Tuning an antibody Fv against a Nocardia DUF2945 protein

The target is a DUF2945 domain-containing protein from Nocardia, or possibly one domain of it. The site is a surface of beta strands and neighboring loops.

Target sequence: MFDKLAVGDSVAWWADSHGRGVEAHDPKAVLRSGRVVSVHHHPTEPNRVVACLVECRAPAAGVYIATIRPDQGHQPTVLTRADDH

Starting Fv: VH: QVQLVQSGAEVKKPGASVKVSCKASGYTDDIYTISWVRQAPGQGIEWMGWIIFDIGRTNYAQKVQGRVTMTTDRSTSTAYMDLRSLRSDDTAVYYCARAPLDGGEYVPYRGSMEVWGQGTTVTVSS VL: DVVMTQSPLSLPVTLGQPASISCRSSQSLLDSDGDTYLNWFQQRPGQSPRRLIYKLSNRDSGVPDRFSGSGSGTDFTLKISRVEAEDVGFYYCMQNLQPPFTFGGGTKVEIK

Numbering is sequential along each chain, not an antibody scheme. Every structure and binding effect here is a computed estimate, not a measurement.

Initially, heavy I31, I52 and I55 cover a hydrophobic patch formed by target V37, A51, L53 and I65, and heavy R57 pairs with target E55. Each variant is built on and compared with the baseline, the best design so far.

The first variant is heavy D54T/V107N with light L30V. Heavy D54 hydrogen-bonds to target S38 and H40, heavy V107 rests against target Y64, and light L30 has no lasting contact. Predicted binding deteriorates, and no reliable docking emerges. Threonine may be a poor substitute for the carboxylate, but the other mutations could also be responsible.

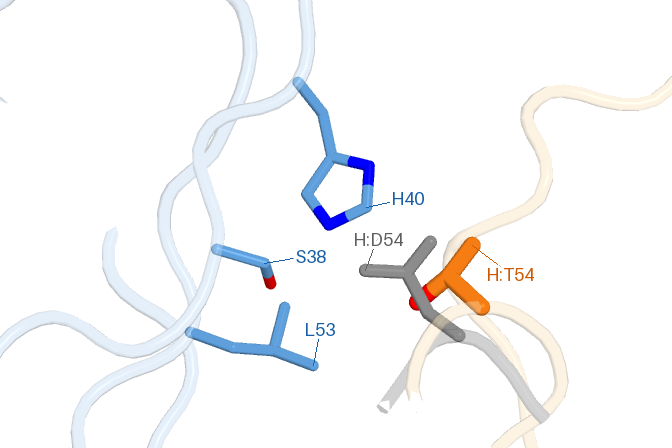
Heavy D54T near target S38, H40 and L53, with the old side chain gray, the new one orange and target residues blue. Only one of the repeated predictions is pictured each time, with dashes for its possible hydrogen bonds; the text follows the consensus of the predictions, so the two can differ.

Next is heavy I55F with light S32R/D35E. Heavy I55 lies against target V37, L53 and I65, light S32 has no stable contact, and light D35 grazes target H18. This binder should bind less avidly than the baseline. Its position on the target is uncertain, perhaps because a rigid ring fits the patch less well than isoleucine.

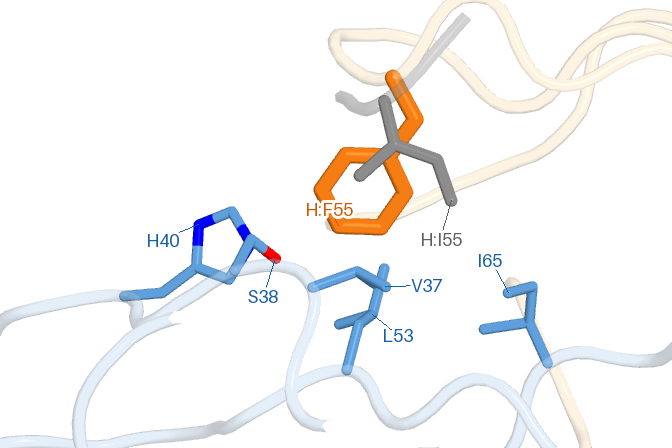
Heavy I55F beside target V37, L53 and I65.

Heavy D54T with light D35L replaces the aspartates near target S38/H40 and H18, respectively. Modelled engagement wanes, again without a dependable placement. Both D54T variants fare poorly, which casts suspicion on that mutation without isolating it.

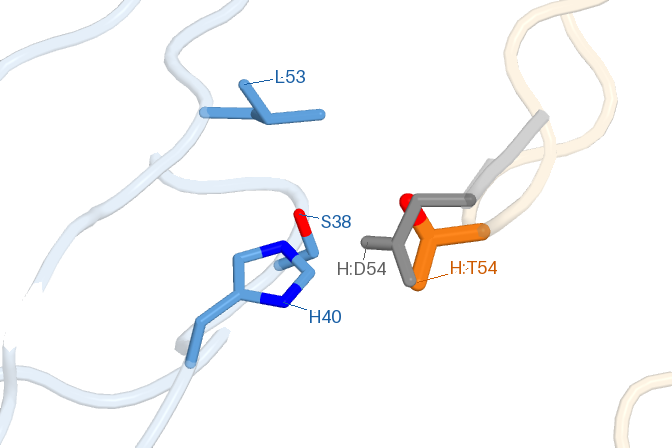
Heavy D54T with target S38, H40 and L53.

Heavy I31P/E105D/V107D spans CDR-H1 and CDR-H3. Heavy I31 contacts target H40, A51 and L53, heavy E105 brushes target I65 and A66, and heavy V107 meets target Y64. Predicted binding improves greatly, making this the baseline.

Heavy P31 keeps the isoleucine's partners, heavy D105 forms a salt bridge with target R32 and lies against Y64, and heavy D107 hydrogen-bonds to target T67. Heavy L101, Y106 and P108 gain contacts with target L53, A61 and I65, respectively, while heavy D54 loses its bond to target S38. Proline may stiffen CDR-H1 while the short carboxylates anchor CDR-H3, but the credit belongs to the set.

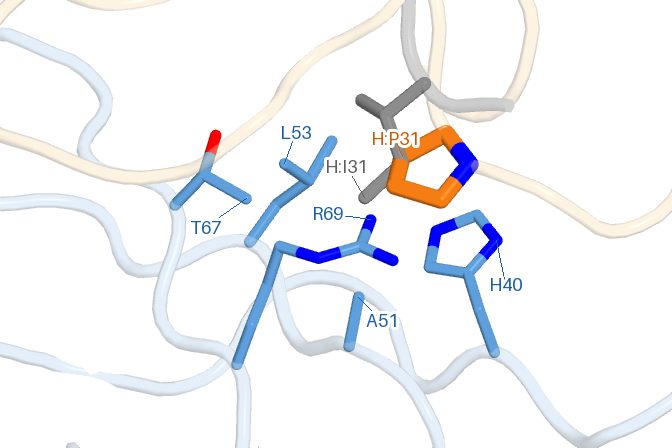
Heavy I31P among target H40, A51 and L53.

Heavy P31I/Y106G alters the proline over target H40, A51 and L53 and a tyrosine that touches target A61 and Y64 and bonds backbone to backbone with I65. The binder should bind far less avidly. No clear binding mode remains. Glycine can still make backbone bonds, but losing the ring and loosening both loops probably costs too much.

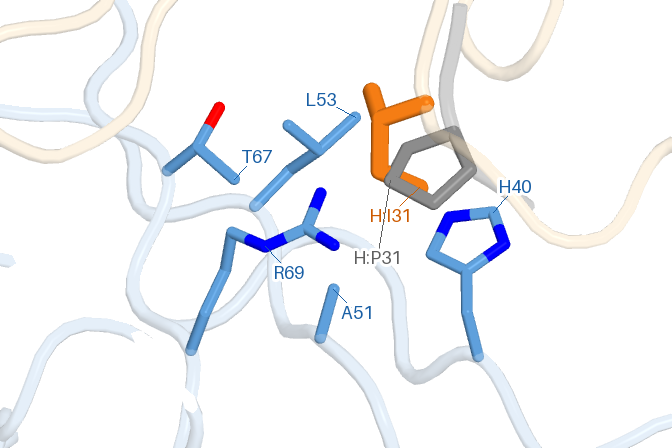
Heavy P31I facing target H40, A51 and L53.

Heavy Y109F removes just the hydroxyl from a ring that leans on target Y64. Computed engagement wanes. The phenylalanine holds no consistent contact, and heavy L101, D105 and Y106 lose packing, although heavy R57 gains a bond to the target V63 backbone. The hydroxyl may help position CDR-H3.

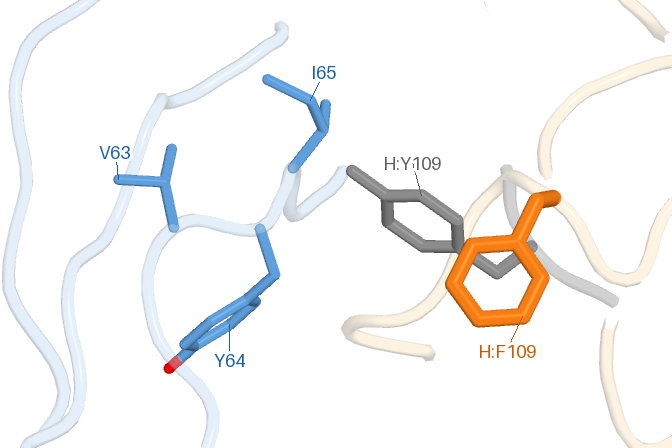
Heavy Y109F near target V63, Y64 and I65.

Now take heavy D30Q/L101W with light D33T. Heavy D30 skims target H40 and V50, heavy L101 contacts target L53 and T67 and bonds through its backbone to R69, and light D33 has a backbone hydrogen bond with target H18. Predicted binding deteriorates sharply.

The glutamine bonds to target R69, but the tryptophan lies against T67 and R69 without leucine's L53 contact or backbone bond. The threonine merely rests on target H18, and heavy D107 loses its bond to target T67. The bulky indole plausibly displaces CDR-H3.

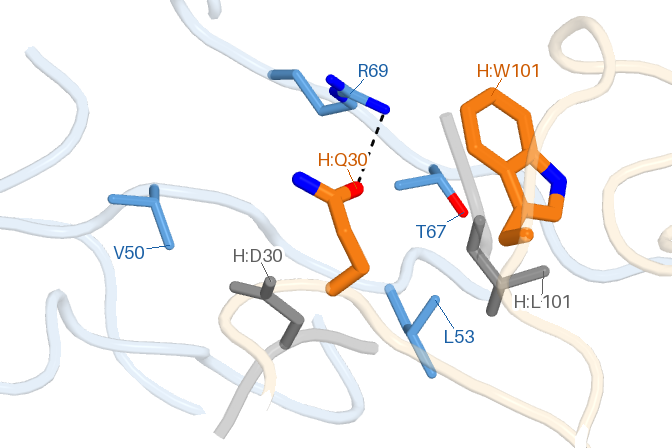
Heavy L101W/D30Q with target V50, L53, T67 and R69.

Heavy D29G with light D35A removes two peripheral carboxylates, one glancing off target H40, H41 and P43, the other off H18. This binder should bind more avidly, and it becomes the baseline. The glycine stays marginal and the alanine has no persistent contact. However, heavy Y27 gains a hydrogen bond to the target H41 backbone and light D33 settles against target H18, while heavy Y109 slips off target Y64. Trimming these side chains may let their neighbors fit better.

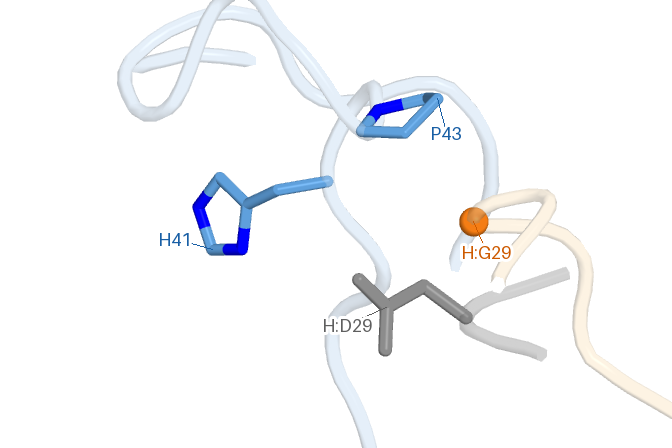
Heavy D29G next to target H41 and P43.

Heavy P31L/G104F comes with light S32M. The proline covers target H40, A51 and L53, the glycine makes a main-chain bond with target T67, and the serine just reaches target H18. Modelled engagement falls steeply, leaving no trustworthy arrangement. Both heavy mutations swap out residues with unusual backbone preferences, so altered loop shapes are a reasonable guess.

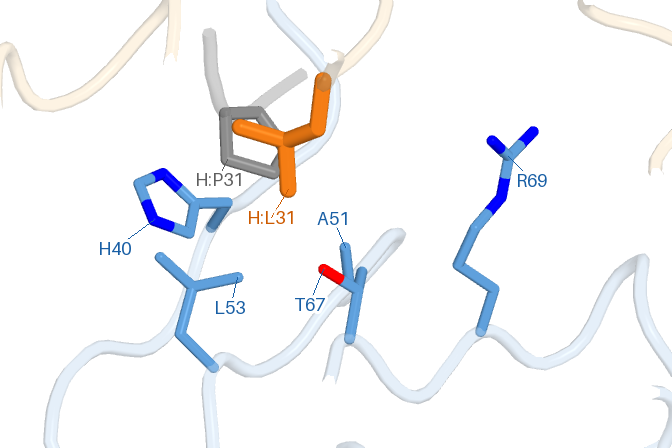
Heavy P31L beside target H40, A51 and L53.

Heavy G29P/P31I/Y106A changes the glycine near target H41 and P43, the proline on A51 and L53, and the tyrosine on A61 and Y64. Predicted binding deteriorates badly, and the Fv cannot be placed reliably. A proline two positions earlier apparently cannot make up for losing heavy P31 and the tyrosine ring together.

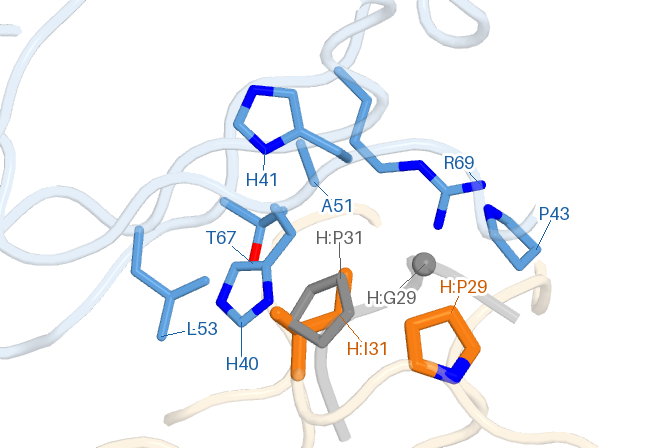
Heavy P31I/G29P with target H40, H41, P43, A51 and L53.

Consider heavy D30R/D54E/D102E. In this baseline, heavy D30 forms a salt bridge with target R69, heavy D54 bonds to target H40, and heavy D102 lightly touches target R69 and Q72. The binder should bind much less avidly. Heavy R30 puts a positive charge against target R69, heavy E54 touches target H40 without bonding, and heavy L101 loses its backbone bond. New backbone bonds from heavy E102 to target R69 and Q72 do not compensate. Charge repulsion is a likely contributor.

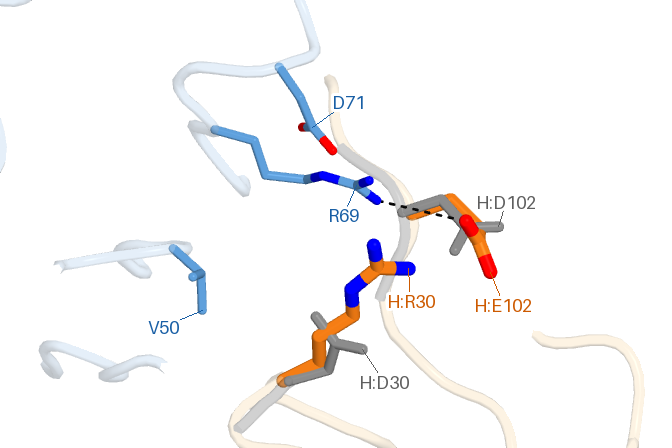
Heavy D30R/D102E around target V50, R69 and D71.

In heavy Y27I/G103S/D105K, the original tyrosine bonds to target H41 and covers P43, the glycine grazes target T67, R69 and Q72, and the aspartate pairs with target R32. Computed engagement drops markedly. Isoleucine keeps only the P43 contact, serine meets target R69, and lysine forfeits the salt bridge. Heavy L101 and G104 also lose their backbone bonds. Reversing the charge opposite target R32 probably helps unseat the loop.

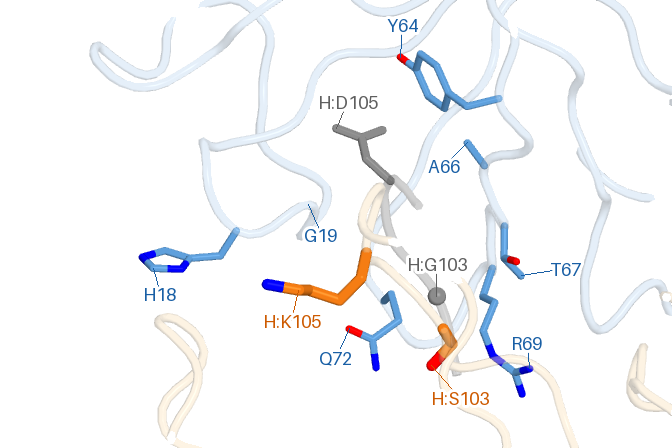
Heavy D105K/G103S near target Y64, T67, R69 and Q72.

Heavy L101F/D107Q replaces the leucine on target L53 and the aspartate bonded to target T67. Predicted binding deteriorates. Phenylalanine still reaches L53 but lacks the backbone bond to target R69, glutamine finds no regular partner, and heavy G104 and Y106 lose their main-chain pairing. Larger side chains here seem to pull CDR-H3 off the target strand.

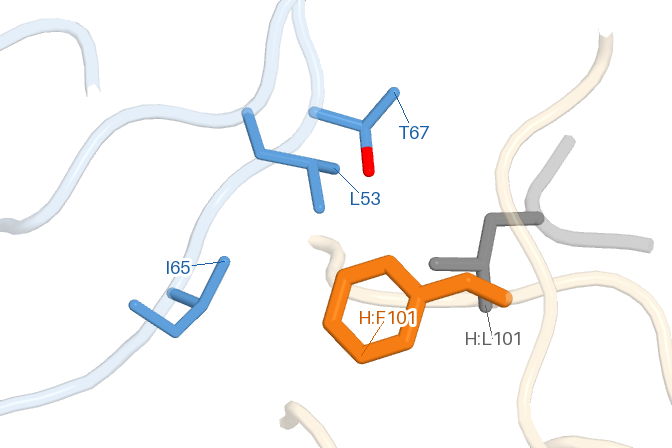
Heavy L101F against target L53, I65 and T67.

Heavy G104F alone changes the glycine whose backbone pairs with target T67. This binder should bind far less avidly. The bond disappears, the ring only brushes target H18, G19, R20 and Q72, and heavy D105 and Y106 lose packing. The loop probably needs glycine's small size or backbone freedom here.

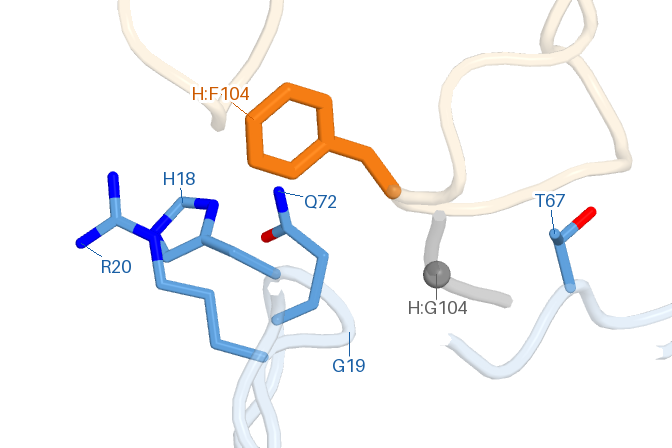
Heavy G104F among target H18, G19, R20, T67 and Q72.

Heavy G29N/P31A/L101R alters the glycine near target H41 and both the proline and the leucine that touch target L53. Modelled engagement wanes severely, with no convincing docked structure. Less hydrophobic cover for L53 and a positive charge near target R69 could both contribute.

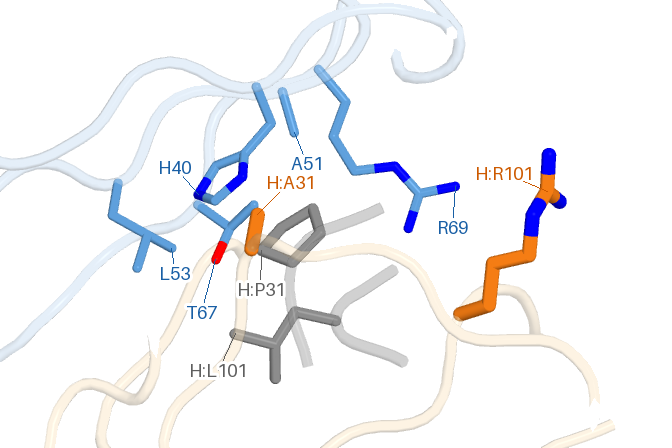
Heavy P31A/L101R with target A51, L53, T67 and R69.

Heavy P31R/G104A again changes the proline over target A51 and L53 and the glycine paired with T67. Predicted binding deteriorates greatly, and the orientation is unresolved. Arginine is an awkward match for a hydrophobic patch, and even alanine might disturb the glycine's backbone geometry.

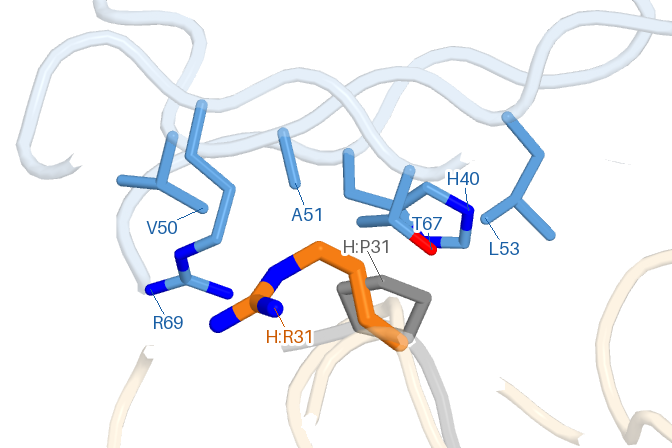
Heavy P31R, laid onto the earlier design's pose, near target H40, A51, L53 and R69.

Heavy P31I/D107V restores two starting residues, replacing the proline on target H40, A51 and L53 and the aspartate bonded to T67. The binder should bind much less avidly, and no firm placement is found. Since the starting design docks with both residues, simple clashes are unlikely. More probably, the remodelled interface depends on the proline, the aspartate or both.

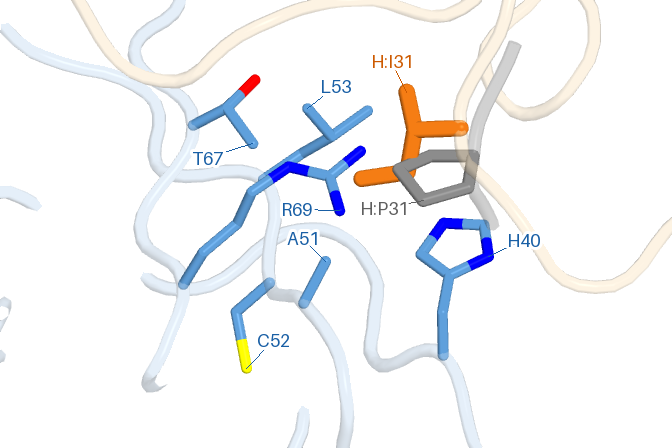
Heavy P31I alongside target H40, A51 and L53.

Heavy D102R reverses the charge of a residue at the fringe of target R69 and Q72. Computed engagement intensifies, so the mutation is kept. Arginine touches the same residues just as lightly, and the contacts do not explain the gain.

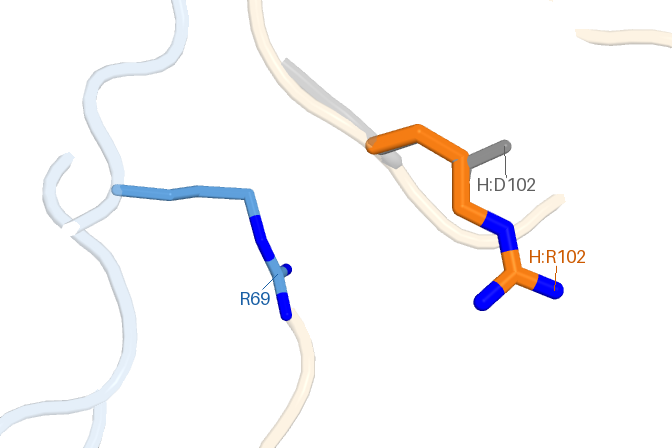
Heavy D102R near target R69.

That variant is the best overall, carrying heavy D29G/I31P/D102R/E105D/V107D and light D35A. It is predicted to bind far better than the start, with a confidently modelled interface.

Final Fv: VH: QVQLVQSGAEVKKPGASVKVSCKASGYTGDPYTISWVRQAPGQGIEWMGWIIFDIGRTNYAQKVQGRVTMTTDRSTSTAYMDLRSLRSDDTAVYYCARAPLRGGDYDPYRGSMEVWGQGTTVTVSS VL: DVVMTQSPLSLPVTLGQPASISCRSSQSLLDSDGATYLNWFQQRPGQSPRRLIYKLSNRDSGVPDRFSGSGSGTDFTLKISRVEAEDVGFYYCMQNLQPPFTFGGGTKVEIK

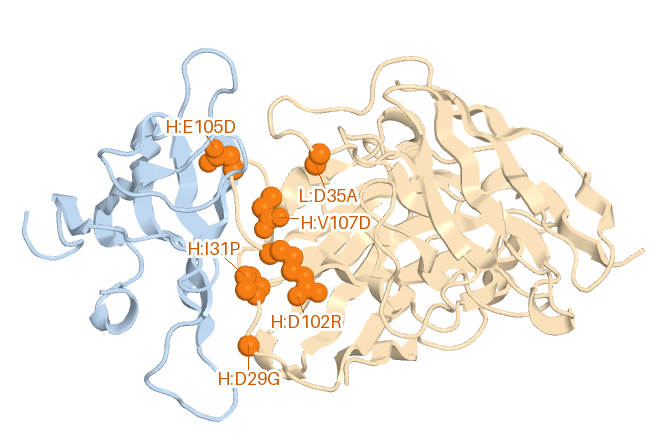
The final complex, with the target pale blue, the binder pale orange and side chains that differ from the start as orange spheres.

The predictions favor nonaromatic hydrophobic side chains over target V37, A51, L53 and I65, supplied by heavy P31, I52, I55, L101 and P108. They also favor a CDR-H3 that pairs with the target backbone at T67 and I65 through heavy G104 and Y106, with tyrosines at heavy 106 and 109 against target Y64.

Around that core, the preferred design has aspartates at heavy 30, 105 and 107 for target R69, R32 and T67, and heavy R57 for target E55. It keeps heavy Y27 at target H41 and P43, heavy D54 at target H40, and light D33 at target H18. At the edge, it has small residues at heavy 29 and light 35 and arginine at heavy 102.

The clearest things to avoid, each tested alone, are bulk at heavy 104 and losing the heavy Y109 hydroxyl. Combined mutations also argue against replacing heavy P31, enlarging heavy 101, or putting positive charges at heavy 30 and 105.